Mutations in a minibinder against a Paenibacillus HTH araC/xylS-type domain-containing protein

Target sequence: MPASASELAGRLAASIEALVLHAGEADADAAKRGIEQLAQRLGYTAAHCSRVFQSAYGMSPRQYLSMVKLRQAKLLLMDSELSVEQVAVRLGYHDVSQFSKQFKRWTNLSPSAYRQLSF

Starting binder, 67 residues: SPIRKFKTVDEVEEFFRKSPGALQMVLESLKAGPDAEQRAIQFFKILLGENPEDIELFKQYIERLKQ

The two are predicted to dock like this:
Amino acid sequence: MPASASELAGRLAASIEALVLHAGEADADAAKRGIEQLAQRLGYTAAHCSRVFQSAYGMSPRQYLSMVKLRQAKLLLMDSELSVEQVAVRLGYHDVSQFSKQFKRWTNLSPSAYRQLSF
Amino acid sequence: SPIRKFKTVDEVEEFFRKSPGALQMVLESLKAGPDAEQRAIQFFKILLGENPEDIELFKQYIERLKQ
């Protein structure tokens, strides 16, 4: 059991980051499910965990997941060895079209255009 | 120094008008309790870099959103 609200928030953030970095989750509700699963294991309500997370990080778990995905997308697009499709798959998108639409919603640029400006 | 992307607050507004996912993130951050502006700025830095002039324009844009 975490000893403090700060420790709980850190474990929740780590769970969300693992969904992006290891499981390739693109689902908009993945952060919510991660919170629910960790809360259940620790004997807390999901609502409590979400409030603790919000207080510590200043954003919802869903917003945090989106931010982690955006950061990871930018890093992966800088790797010239990866195609845009491979970047999409690593981030858990079903196809490049889905990834491109979301990336444009964040950046106003297609992934290919973003890559061109970075080189 | 990070590359400057914006010359005016209007250009910042135009960016967010064209980037509805980014705008949604900013608006949600501004609703999120104490220090909401600082957290919106952190999101801006991740999205658009850390150029101080761009950040200052973004702060002015935030004031427009609060009106």

The site on this Paenibacillus HTH araC/xylS-type domain-containing protein was formed by two mostly helical stretches of the target. One ran from Gln54 through a loop at Gly58 and Met59 to Gln63, Met67, Leu70 and Lys74. The other ran from Gln102 through Arg105, Trp106 and Thr107 to the loop residue Asn108. All structures and effects on binding were computed rather than measured.

Step 1 introduced F15K into helix 1 of the starting binder, where Phe15 lay against target Thr107 and Asn108. The variant was predicted to bind worse. It could not be placed reliably on the target, but a charged lysine was probably a poor substitute for the ring's packing surface.

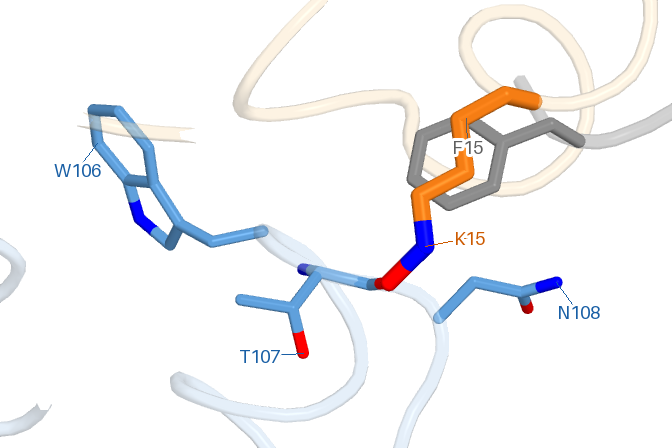
F15K near target Trp106, Thr107 and Asn108, with the old side chain in gray, the new one in orange and target residues in blue. The close-ups each come from a single predicted structure, whose polar contacts are dashed; the text counts only contacts that most of the models share.

Step 2 replaced the same ring, beside target Thr107 and Asn108, through F15M. This too gave a poorer predicted binder, with an uncertain pose. Since methionine is also nonpolar, the two results suggested that the ring's size or flat shape mattered beyond hydrophobicity.

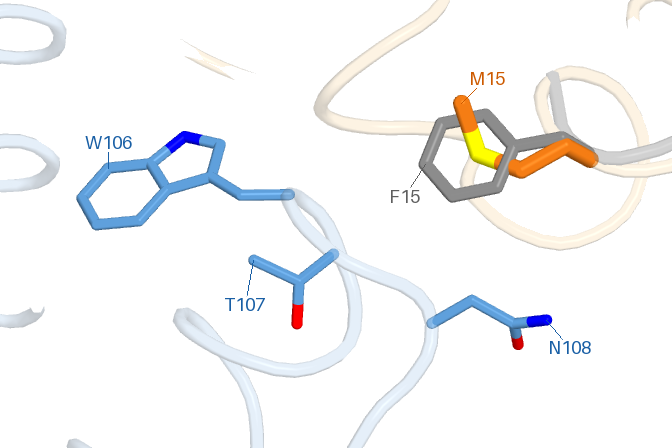
F15M laid onto the earlier design's pose, beside target Trp106, Thr107 and Asn108.

In step 3, S29N altered a helix 2 serine that only grazed target Gln63. The mutation was predicted to be damaging. No dependable model of the complex emerged, and the serine's faint contact did not explain the loss.

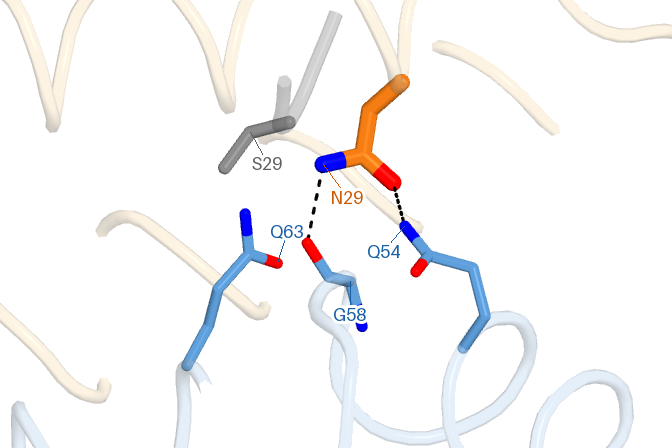
S29N with target Gln54, Gly58 and Gln63.

Step 4 tested L47E in helix 3. Binder Leu47 rested on target Leu70 and Thr107 and made a backbone hydrogen bond to Lys74. The variant was predicted to bind worse and had no well-defined position on the target. Burying a carboxylate in place of leucine would likely cost it favorable interactions with water.

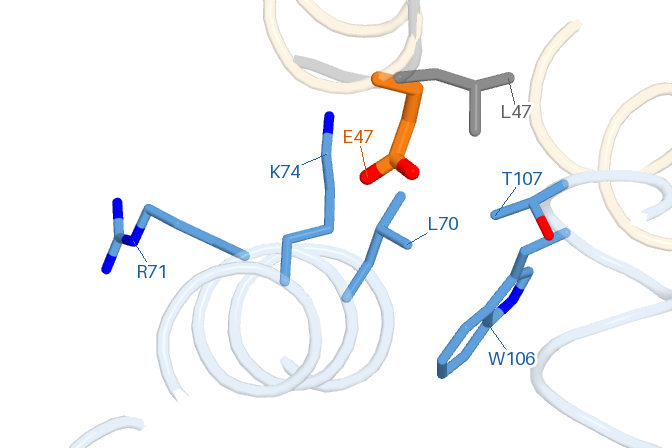
L47E laid onto the earlier design's pose, near target Leu70, Lys74 and Thr107.

Step 5 made M25F in helix 2, where Met25 touched target Gln63 and formed a backbone hydrogen bond to it. The result was a better predicted binder and became the running best. Phe25 kept both interactions and also reached target Met67, while binder Leu47 gained contact with target Trp106. The broader, stiffer side chain probably filled this largely nonpolar surface more completely.

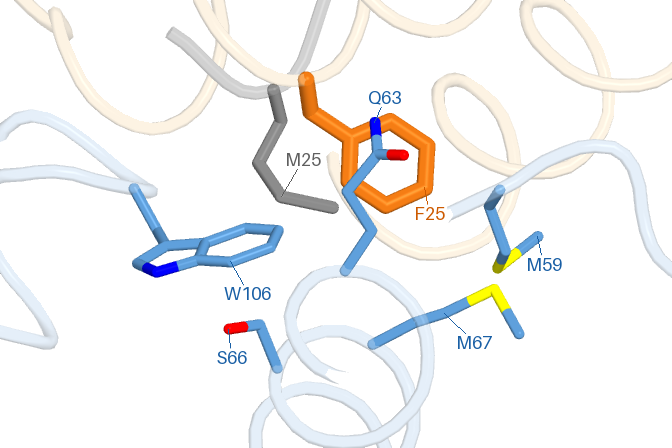
M25F among target Met59, Gln63, Met67 and Trp106.

Step 6 repeated S29N, now with Phe25 in place and Ser29 still just brushing target Gln63. This variant was predicted to bind far worse than the running best, and its placement was again unreliable. The result in both backgrounds hinted at little room for a larger side chain, although the contacts did not establish this.

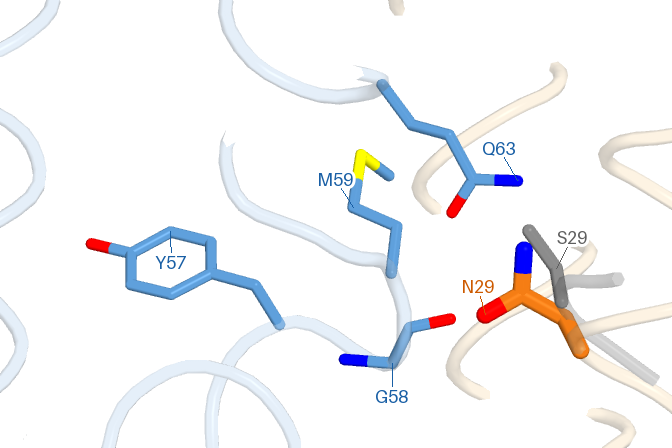
S29N with target Tyr57, Gly58, Met59 and Gln63.

In step 7, F43I changed a helix 3 phenylalanine that leaned on target Leu70. The mutation was predicted to be damaging, and no trustworthy pose was obtained. The smaller, branched isoleucine may have failed to cover the space occupied by the ring.

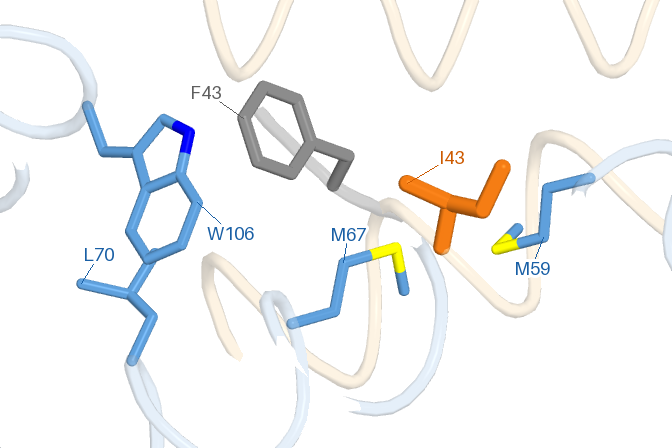
F43I facing target Met59, Met67, Leu70 and Trp106.

Step 8 tried F43L at the same contact with target Leu70. It yielded a much poorer predicted binder, also without a dependable pose. Leucine generally suits helices better than isoleucine, so loss of aromatic bulk was a likelier shared cause than a weakened helix.

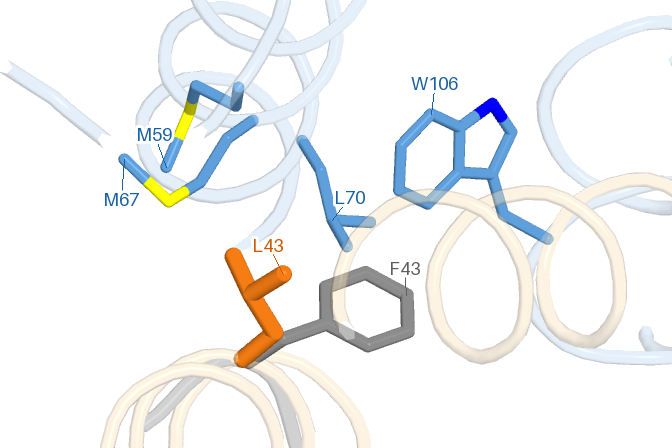
F43L laid onto the earlier design's pose, facing target Met59, Met67, Leu70 and Trp106.

Step 9 introduced A22F in helix 2. Binder Ala22 sat against target Trp106, and its backbone was hydrogen bonded to that of Arg105. The variant was predicted to bind far worse. Its contacts could not be assigned with confidence, but such closely approaching backbones probably left no space for a ring.

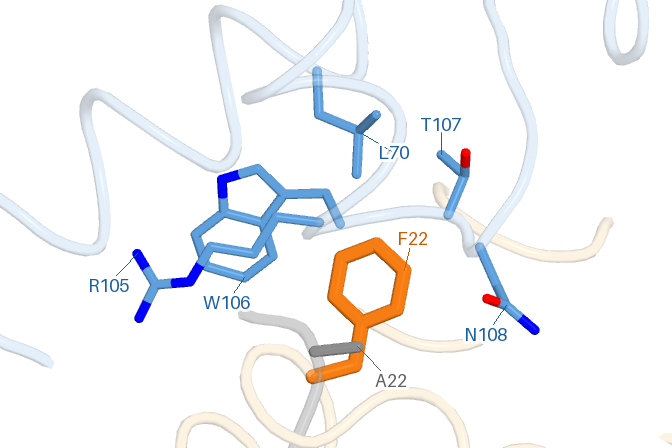
A22F near target Leu70, Arg105, Trp106 and Thr107.

In step 10, P20R replaced a proline early in helix 2 that lay against target Arg105. The change was predicted to be severely damaging and left the binding geometry unresolved. Repulsion between the arginines was one plausible cause, and loss of proline's restraint on the backbone was another.

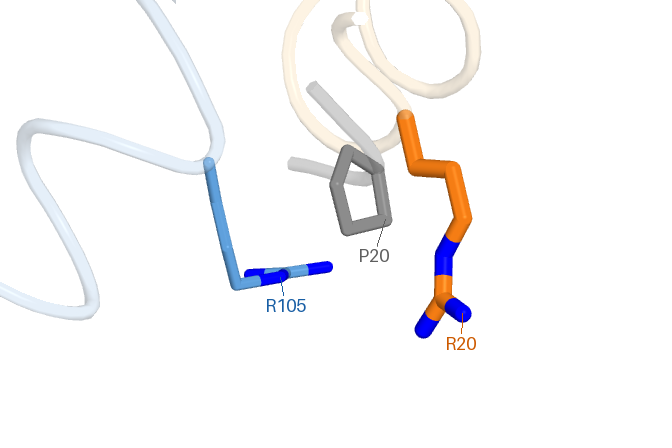
P20R beside target Arg105.

Step 11 made G21D at the neighboring glycine, which shared a backbone-to-backbone hydrogen bond with target Arg105. The mutation was predicted to be advantageous and joined M25F in the running best. Asp21 retained that bond, formed a salt bridge with Arg105, hydrogen bonded to Gln102 and packed against Arg105 and Trp106. Matching the target's positive charge apparently outweighed the loss of packing between binder Ile46 and target Leu70, and between binder Leu47 and target Trp106.

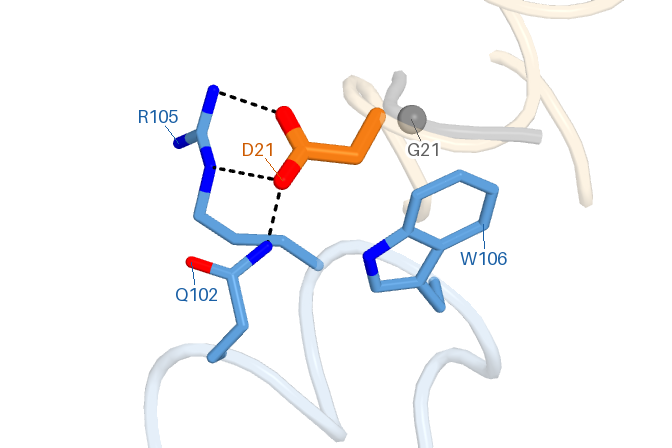
G21D with target Gln102, Arg105 and Trp106.

Step 12 tested F25Y. In the running best, Phe25 contacted target Gln63, Met67 and Trp106 and kept its backbone hydrogen bond to Gln63. The variant was predicted to bind worse. Tyr25 touched target Met59, Met67 and Trp106 but lost both interactions with Gln63. Binder Phe43 gained contact with target Met67, whereas binder Glu28 lost a salt bridge to target Arg62. Accommodating the hydroxyl may have shifted helix 2.

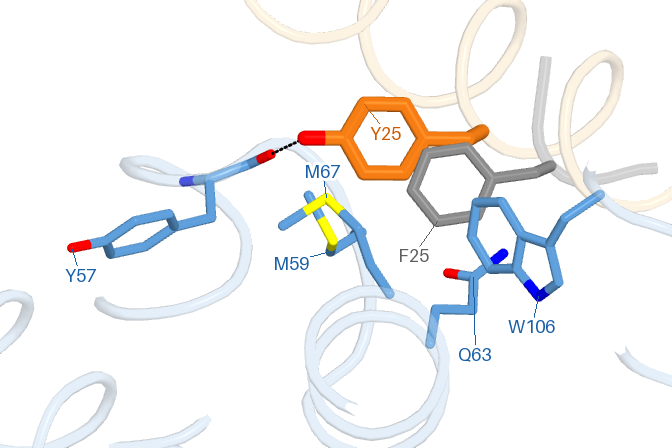
F25Y among target Met59, Gln63, Met67 and Trp106.

Step 13, F25Q, removed the same ring from its place against target Gln63, Met67 and Trp106. This produced a far poorer predicted binder. Gln25 made only marginal contact with Gln63. Taken with the methionine and tyrosine results, this suggested a preference for a large, wholly nonpolar ring.

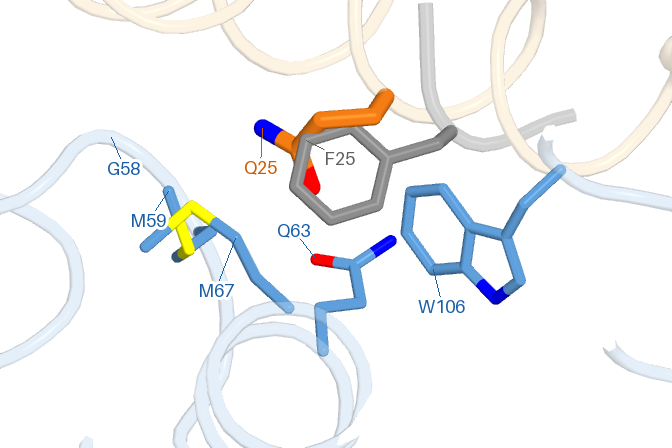
F25Q among target Met59, Gln63, Met67 and Trp106.

In step 14, E28Q neutralized the helix 2 glutamate that paired with target Arg62 in the running best. The mutation was predicted to be damaging. Gln28 merely skimmed target Gly58 and Gln63. Although binder Phe43 picked up target Met67, hydrogen bonds were lost from binder Phe25 to target Gln63 and from binder Arg39 to target Gly58. The salt bridge had probably helped to position this part of the interface.

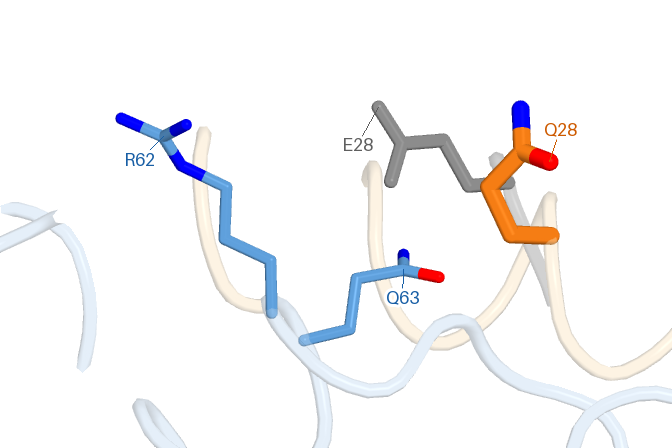
E28Q with target Arg62 and Gln63.

Step 15 applied K18S to a helix 1 lysine that rested against target Asn108. The variant was predicted to bind worse. Ser18 still contacted Asn108, while the backbone hydrogen bond from binder Phe25 to target Gln63 disappeared. The local contacts offered no clear explanation.

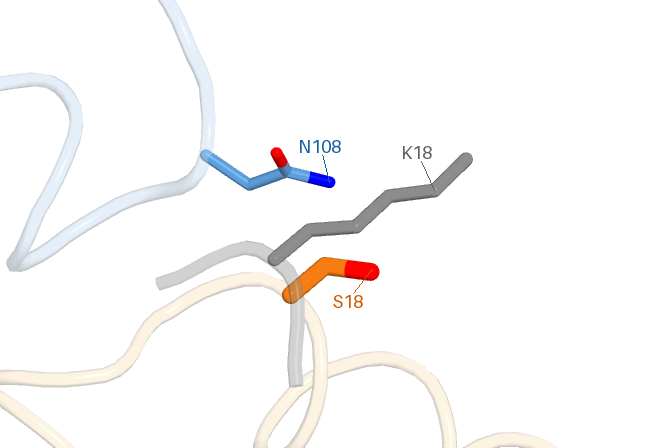
K18S beside target Asn108.

Step 16 introduced R39G in helix 3, where Arg39 lay against target Gly58 and hydrogen bonded to its backbone. The variant was predicted to bind far better and became the running best. Gly39 scarcely met target Tyr57, Gly58 and Met59, and binder Phe43 gained contact with target Met67. Binder Asp21 lost its hydrogen bond to target Gln102, and binder Ala22 lost its backbone bond to target Arg105. These contacts alone did not account for so large a gain. Removing a bulky, charged side chain may have let helix 3 settle more favorably against the target.

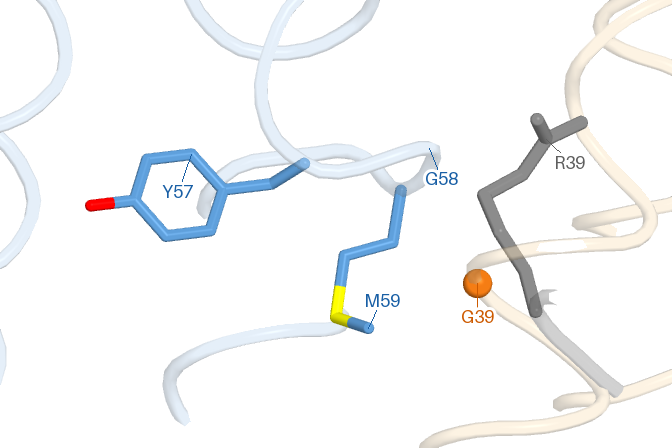
R39G next to target Tyr57, Gly58 and Met59.

The best design overall carried G21D/M25F/R39G. It was a far better predicted binder than the starting design, and its interface was modelled with confidence.

Final sequence: SPIRKFKTVDEVEEFFRKSPDALQFVLESLKAGPDAEQGAIQFFKILLGENPEDIELFKQYIERLKQ

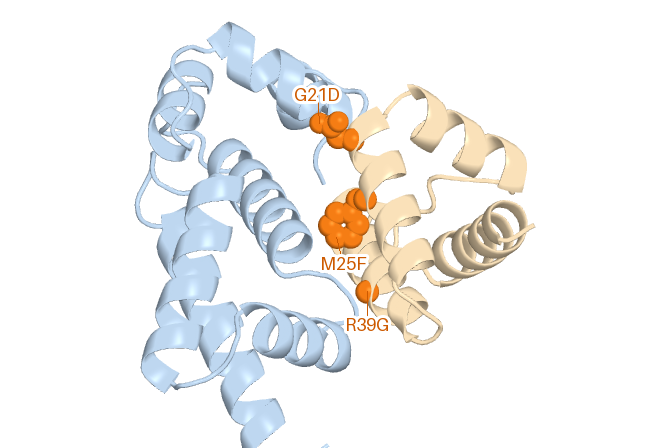
The whole final complex, with the target in pale blue, the binder in pale orange and side chains that differ from the start as orange spheres.

The predictions favored a nonpolar center built on phenylalanines at binder positions 25 and 43, both covering target Met67 and Trp106, with Phe25 also reaching Met59 and Gln63. Binder Ile46 extended this surface to target Met67 and Arg71, and Leu47 to Leu70 and Thr107, while both made backbone hydrogen bonds to Lys74. In helix 1, Phe15 against target Thr107 and Lys18 against Asn108 were preferred to the replacements tried. Around target Arg105 and Trp106, the favored binder residues were a proline at 20, an acidic aspartate at 21 and a small alanine at 22. Small residues were also preferred at 29, where serine ultimately hydrogen bonded to target Gln63, and at 39, where glycine faced the target's Gly58 loop.

The predictions disfavored giving up the binder's rings at 15, 25 or 43, adding a hydroxyl at 25, enlarging 22 or 29, and placing arginine at 20 or 39 or glutamate at 47. Glutamate was preferred to glutamine at 28, although its salt bridge was not among the final contacts. Overall, they favored aromatic packing at the center, a negative charge beside target Arg105 and little bulk where the two chains approached closely.